A surface that mixes charged side chains with exposed hydrophobic ones poses a double problem: a binder has to cover the greasy patches while leaving each nearby charge with a partner or with access to water. The site considered here, on the asymmetrical bis(5'-nucleosyl)-tetraphosphatase from Chlamydiota, was such a surface, built mostly from strands and loops.

The target sequence was: MRHIKDPKLRQDESFGVIPFSKARGKWEVFLIQHNRSGYWGFPKGHAEADETPQEAAFRELKEETNLELIQLIKKDPMMEQYTFMMDGERVYKRVFYFIAEVGGEVKLQTEEIHDGKWIPLPEATVQVTHQEGKSLLAQAKKMLPKC

The starting design, a minibinder of 73 residues, was: MNPNLTPKEQFLVEVEAAMREARELGDEEFLADAEAIHDFFLRNVEDKGTPKEVEYLFDMLDDIEKYHAKLRQ

The two are predicted to dock like this:
């Protein structure tokens, strides 16, 4: 939780959801824009005590967007990992994203989330800010069942 | 966020705002965490940091703000 002051921190993990819906007839993905950074991406956050990865991911989804799990598209989450040097030590950051069909009415947590949009798949990759997120979305799209 | 700022410039604005808020609240632990993130940015990310590293710092800043707000309740 307070990782910056620990010079021996070597690993940090977050859990999130790439949230899809076909409620409007074709697949769309829900993207969020963070208030502070302005970056567009997927809901994620750290696990709380005693949470499984899946519990953390869908709690964060619910808290940030009010959306809820309908069904997992894939049993196992997809992982993105990156590493960088912090004061001479290598840090590994991993984010595990569950690929899921979700539903409900969107209600954004406006203290953290500036905007959120359902975006049709042909247009969605352009909206994602980071190349890593674009790559994840491209892979996740291939797993969706046909409408 | 300000669309006229680079992500690194925006992070600097945000971490300095967090330090100011911590001082106004008198929250010494929050201030220390925000100063640590600020120092880390200056040493490791400002010149050579990648966009993902900047995203990580925004996430860390959000985390410390939530943590300290929860403790103040």
């Amino acid at each position: 939780m307070r990782h910056i002051k620990d010079p021996k921190l070597r690993q940090d993990e977050s859990f999130g959801v790439i949230p899809f819906s076909k409620a409007r007839g074709k697949w769309e993905v829900f993207l969020i824009q963070h208030n502070r950074s302005g970056y567009w991406g997927f809901p994620k956050g750290h696990a709380e005590a005693d949470e499984t990865p899946q519990e953390a991911a869908f709690r964060e989804l619910k808290e940030e967007t009010n959306l809820e799990l309908i069904q997992l598209i894939k049993k196992d989450p997809m992982m993105e990992q990156y590493t960088f040097m912090m004061d001479g030590e290598r840090v590994y950051k991993r984010v595990f994203y569950f690929i899921a069909e979700v539903g409900g009415e969107v209600k954004l947590q406006t203290e953290e989330i500036h905007d959120g949009k359902w975006i049709p798949l042909p247009e969605a990759t352009v909206q994602v800010t980071h190349q890593e997120g674009k790559s994840l979305l491209a892979q996740a799209k291939k797993m969706l069942p046909k409408c | 966020m300000n669309p006229n700022l680079t992500p690194k410039e925006q992070f600097l604005v945000e971490v300095e705002a967090a330090m100011r808020e911590a001082r106004e609240l008198g929250d010494e632990e929050f201030l220390a965490d925000a100063e640590a993130i600020h120092d880390f940015f200056l040493r490791n990310v400002e010149d050579k940091g990648t966009p993902k590293e900047v995203e990580y710092l925004f996430d860390m800043l959000d985390d410390i703000e939530k943590y300290h707000a929860k403790l103040r309740q």

All structures and effects on binding described here were computed, and none was measured in an experiment.

The binder had three helices. Helix 3 supplied most of the interface, setting acidic and aromatic side chains against target residues including R36, K44, Y82 and F84. Helix 2 reached target I4, F84, M86 and D87, while helix 1 and the N-terminal loop met the target stretch from N35 to Y39. Each variant was made from the best design so far, called the parent, and compared with it. At first the parent was the starting design.

E14K, in helix 1, made the design less likely to bind, by the model. The glutamate had lain against target R36 and formed a salt bridge with it. Lysine kept the contact but could not keep the bridge, and it put a positive charge beside an arginine, which probably explains the loss. Other ion pairs shifted too: binder D59 gained bridges to target R36 and K93, while binder E65 and K66 lost theirs to target R36 and E112, respectively.

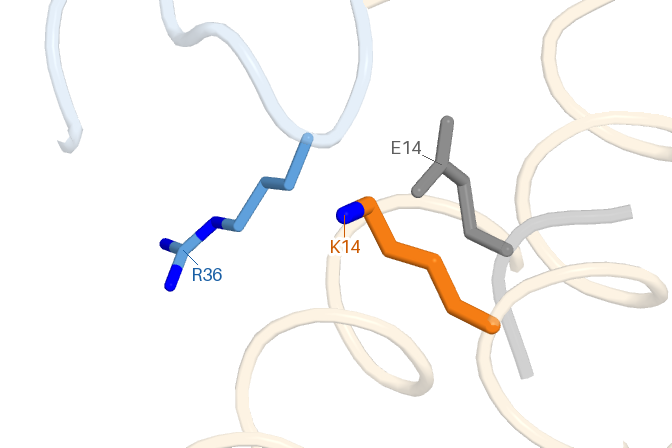
E14K is shown beside target R36, with the old side chain in gray, the new one in orange and the target in blue. Here and below, any dashes link polar atoms that lie close in one sampled model; the description keeps to bonds found in a majority of the models.

D33W, in helix 2, left the modelled likelihood of binding about where it was. The aspartate had no lasting partner on the target, whereas the tryptophan rested against target I4 and K5. That added contact apparently offered little net benefit, and the swap was not kept.

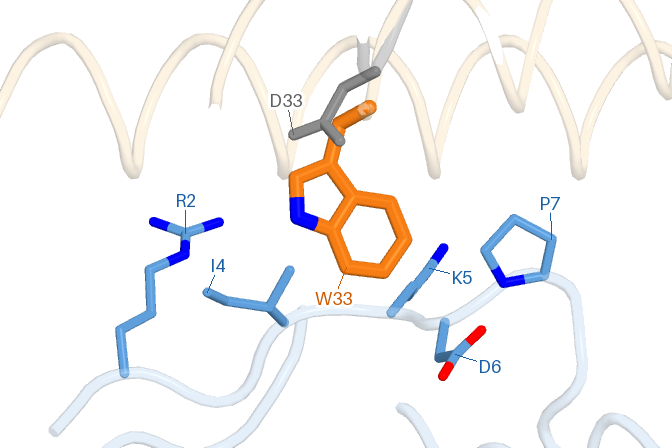
D33W is shown with target R2, I4, K5, D6 and P7.

With P7L, in helix 1, the model judged binding less likely. The proline ring had sat against target Y39, and the leucine found no regular contact. Binder M1 also lost its backbone hydrogen bond to target N35, and binder K52 came away from target H130. New salt bridges from binder E21 and K66 did not make up the difference. Because proline restricts the backbone, it may have helped position the binder's N-terminus as well as covering the tyrosine.

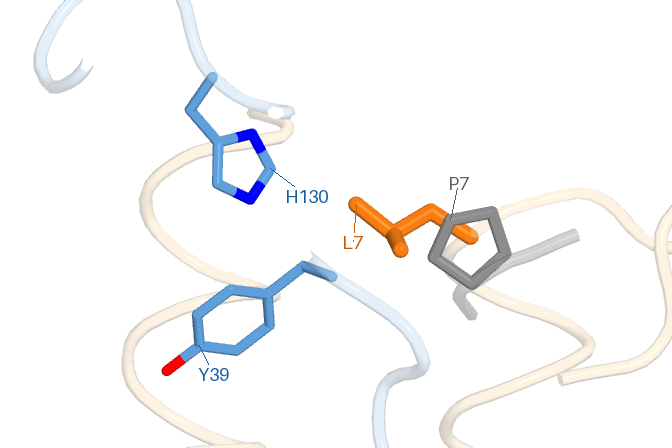
P7L is shown with target Y39 and H130.

D33Y was about as likely to bind as the parent, by the model. Like the aspartate it replaced, the tyrosine made no persistent contact with the target, so its aromatic ring gave helix 2 no evident extra grip.

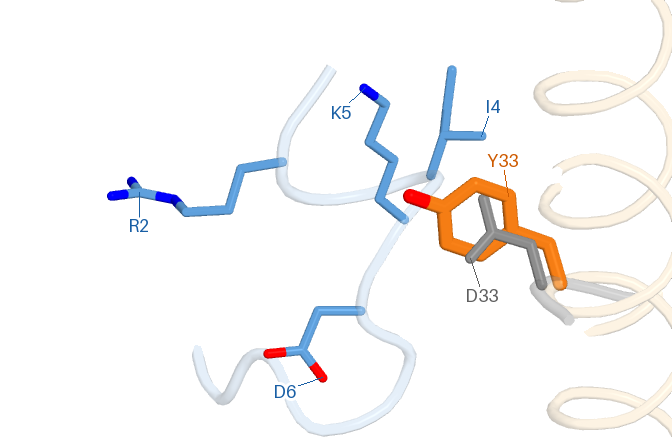
D33Y is shown with target R2, I4, K5 and D6.

D59L, in helix 3, made no appreciable difference to the predicted chance of binding. The swap removed a salt bridge to target K44, and the leucine formed nothing lasting in its place. The bridge may have been worth little because charged groups must give up some favorable contact with water in order to pair.

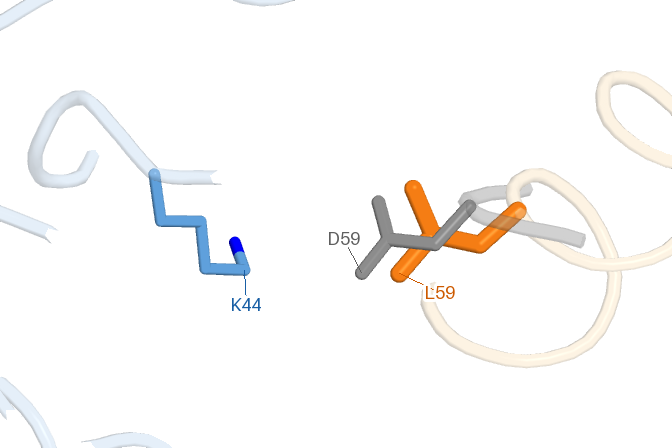
D59L is shown beside target K44.

After A18Q, in helix 1, the model rated binding neither more nor less likely. The alanine had no regular contact with the target, and the longer glutamine only grazed target R36, presumably too lightly to matter.

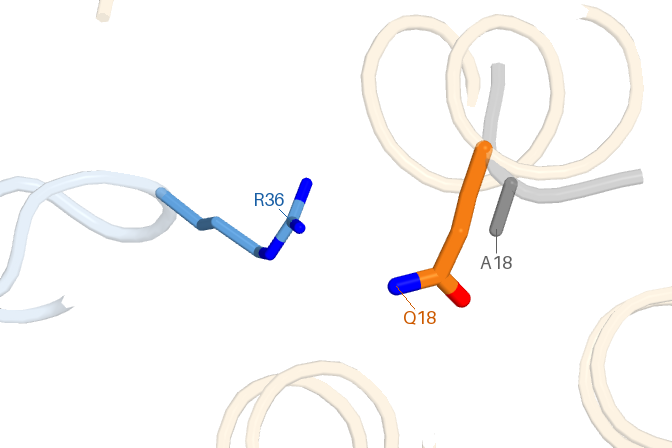
A18Q is shown beside target R36.

K52Y, in helix 3, lowered the modelled likelihood of binding. The lysine had done two jobs, pairing its charged tip with target E80 and lying against target Y82, H130 and E132. The variant could not be placed reliably on the target, so its new contacts were unknown. Tyrosine cannot supply the salt bridge, and its rigid ring may also have fitted poorly where a flexible chain had been.

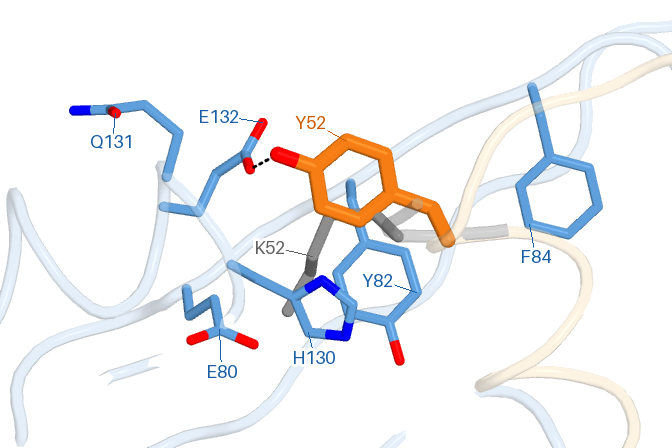
K52Y is shown with target E80, Y82, F84, H130, Q131 and E132.

M1Q, at the binder's N-terminus, left the design about equally likely to bind in the model. Methionine had touched target G38 and H114 and made a backbone-to-backbone hydrogen bond with target N35. Glutamine retained only the contact with G38. The contacts did not explain why those losses were tolerated.

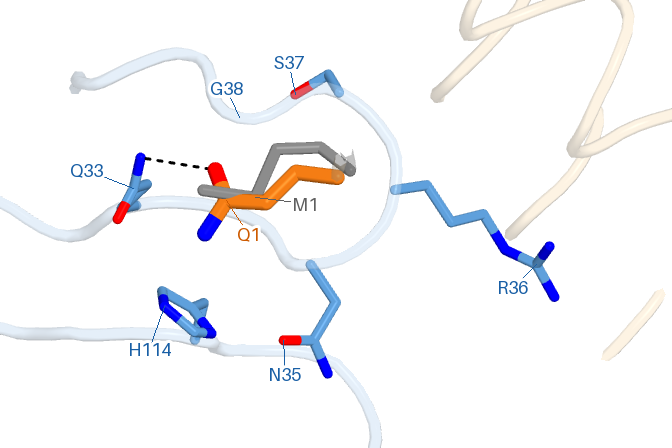
M1Q is shown with target Q33, N35, R36, S37, G38 and H114.

L61E, in helix 3, made binding far less likely, by the model. The leucine had rested against target R36, and the variant gave no trustworthy bound arrangement to inspect. Glutamate might seem a natural partner for arginine, but binder E14, D62 and E65 already paired with this one. The swap plausibly crowded more negative charge into an acidic cluster while removing nonpolar support for the arginine's long side chain.

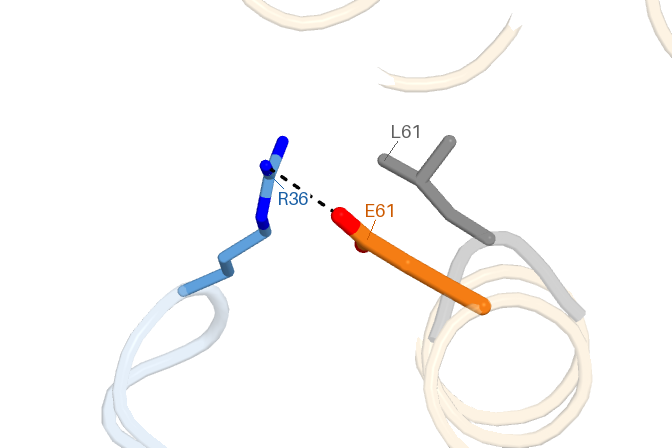
L61E is shown beside target R36.

For D33H, the predicted likelihood of binding was essentially unchanged. The histidine just brushed target I4, where the aspartate had made no lasting contact. Around it, target I4 traded binder I37 and M60 for binder I64 and Y67, and binder K66 gained a salt bridge to target E60. These rearrangements seemed to balance out, and the starting design remained the parent.

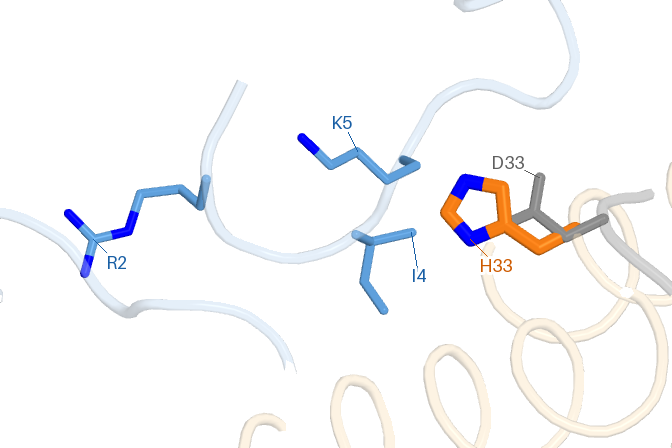
D33H is shown with target R2, I4 and K5.

M1F made the design more likely to bind, by the model. Phenylalanine preserved the methionine's backbone hydrogen bond to target N35 and its contacts with target G38 and H114, and it also reached target S37. A broad, rigid ring probably covered this patch better than the flexible chain of either methionine or glutamine. This variant became the parent.

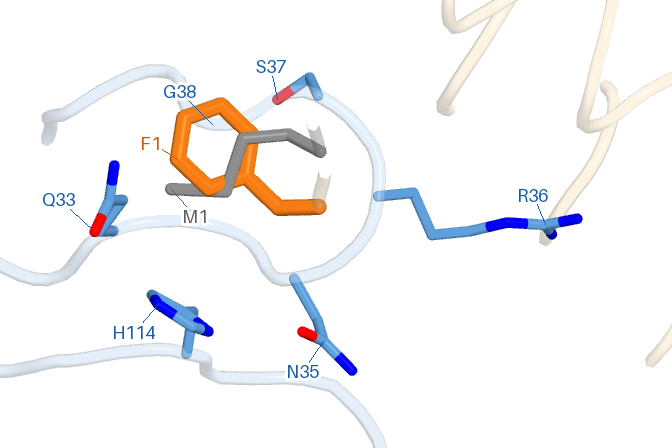
M1F is shown with target Q33, N35, R36, S37, G38 and H114.

P51N, at the start of helix 3, was on a par with the new parent in its modelled chance of binding. The proline had made glancing contact with target Y39 and H130, and the asparagine held on to neither. Binder P7 and K52 lost their respective contacts with those same residues. Possibly in compensation, binder K52 and K66 gained salt bridges to target E132 and E60, and binder I64 met target I4. The swap was not carried forward.

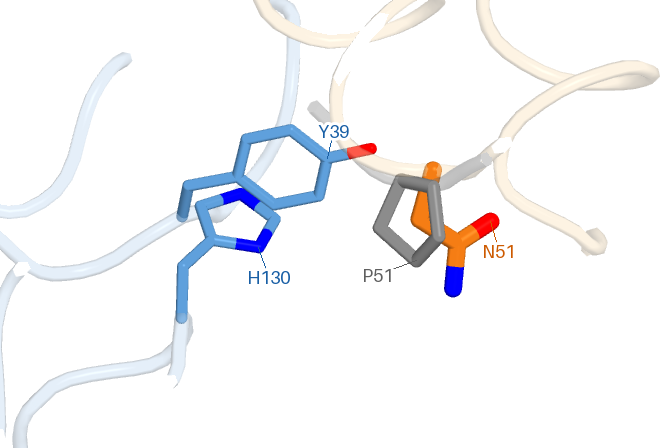
P51N is shown with target Y39 and H130.

With K52A, binding became less likely in the model. Alanine gave up the salt bridge to target E80 and most of the lysine's packing, only skimming target F84 and H130. In helix 2, binder I37 and F40 also lost their respective contacts with target I4 and F84. Since both a large and a small uncharged replacement had fared worse, position 52 seemed to need the lysine's combination of charge and flexible reach.

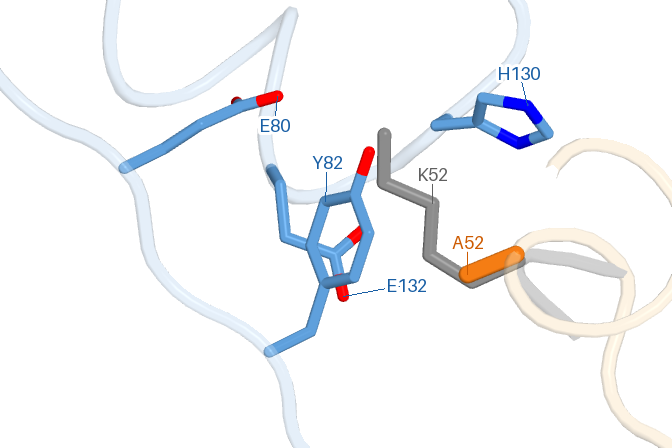
K52A is shown with target E80, Y82, H130 and E132.

N44D, in helix 2, raised the predicted likelihood of binding. Both asparagine and aspartate made only marginal contact with target D87, and bringing one acid near another offered no obvious advantage. Farther away, binder I64 and Y67 gained contacts with target I4 and H3, respectively, while binder E55 lost a hydrogen bond to target H130 and came close to the similarly charged target E80. These mixed changes did not clearly explain the gain. The swap was kept, making the parent M1F+N44D.

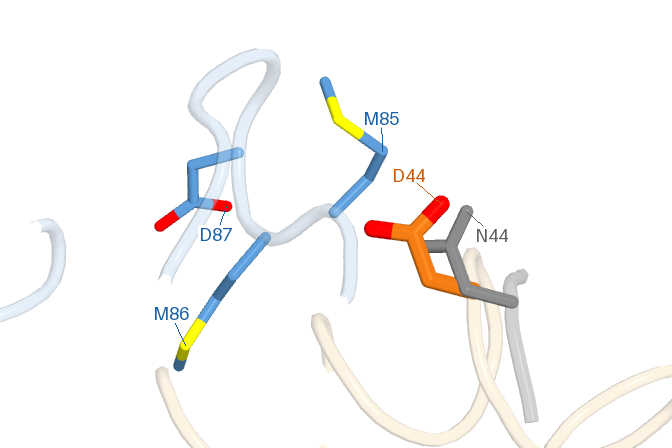
N44D is shown with target M85, M86 and D87.

E14D gave a variant that the model considered more likely to bind. Aspartate, one methylene shorter than glutamate, kept both the packing and the salt bridge with target R36. Binder F1 gained a further hydrogen bond to target N35, and binder E55 recovered its bond to target H130. The shorter acid may have held the arginine in a way that let the neighboring interface settle better. Together with E14K, this suggested that both charge and length mattered here. The parent became M1F+E14D+N44D.

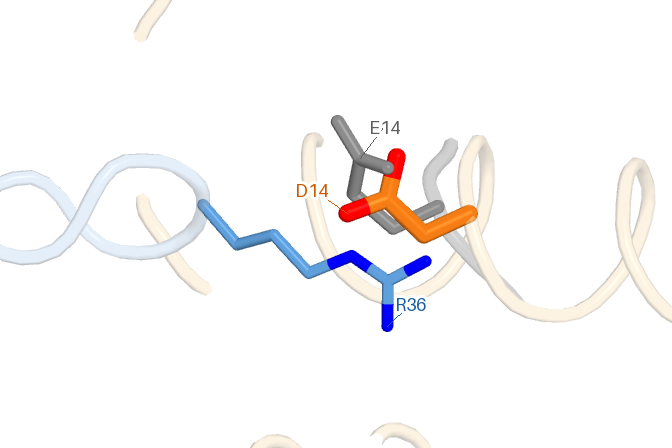
E14D is shown beside target R36.

A36G, in helix 2, had no clear effect on how likely the design was to bind, by the model. In this parent the alanine had touched the target's M1. Glycine lost that contact, and binder I37 lost its contact with target I4. As with the swaps at binder position 33, the details of packing against the target's N-terminal segment seemed to count for little. The alanine stayed.

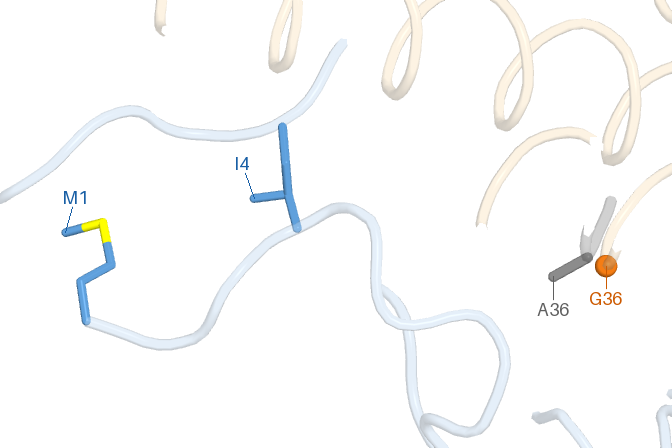
A36G is shown with target M1 and I4.

L61V left the design less likely to bind, according to the model. The shorter valine scarcely reached target R36, against which the leucine had lain. Neighboring binder D62 also lost its salt bridge to that arginine and came near the negative charge of target E112. Being nonpolar was evidently not enough: taken with L61E, the result suggested a need for leucine's reach as well, although valine's poorer fit to helices may have contributed. The parent was retained.

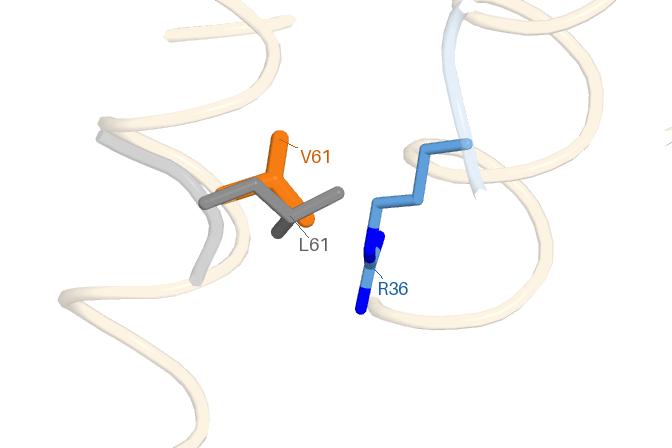
L61V is shown beside target R36.

The best design overall was M1F+E14D+N44D. By the model it was far more likely to bind than the starting design, and its interface was predicted with confidence.

Its sequence was: FNPNLTPKEQFLVDVEAAMREARELGDEEFLADAEAIHDFFLRDVEDKGTPKEVEYLFDMLDDIEKYHAKLRQ

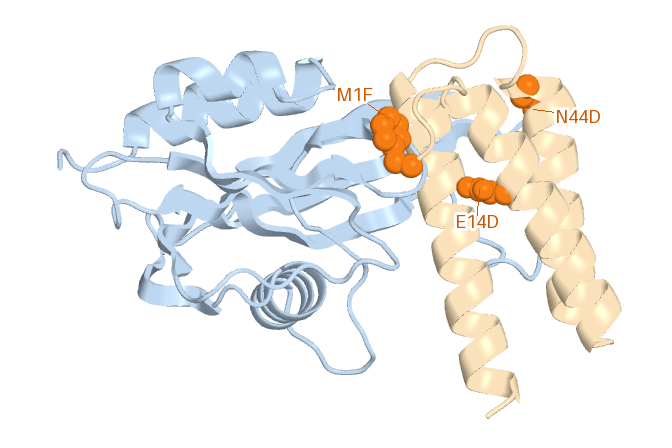
The whole final complex is shown with the target in pale blue, the binder in pale orange and the side chains changed by M1F+E14D+N44D as orange spheres.

Against this target, the predictions favored a binder that surrounded target R36 with both negative charge and nonpolar surface. Binder D14, D62 and E65 supplied the charge, with aspartate preferred over glutamate at position 14, while binder L61 and F58 supplied the packing. They also favored phenylalanine at binder position 1, over target N35, S37, G38 and H114; proline at position 7, against target Y39; and lysine at position 52, paired with target E80 and lying along target Y82 and H130. Aspartate was preferred to asparagine at position 44, for reasons that remained unclear. Binder F40, Y56 and M60 covered the target's hydrophobic patch at F84 and M86, but like positions 58, 62 and 65 they were never varied, so their roles rested on modelled contacts alone.

The swaps tried at binder positions 18, 33, 36, 51 and 59 made little predicted difference, even when they added a contact or removed a salt bridge. The predictions argued against a positive charge at position 14, leucine in place of the proline at 7, and uncharged replacements for the lysine at 52. They also disfavored shortening the leucine at 61 and, most strongly, replacing it with an acid.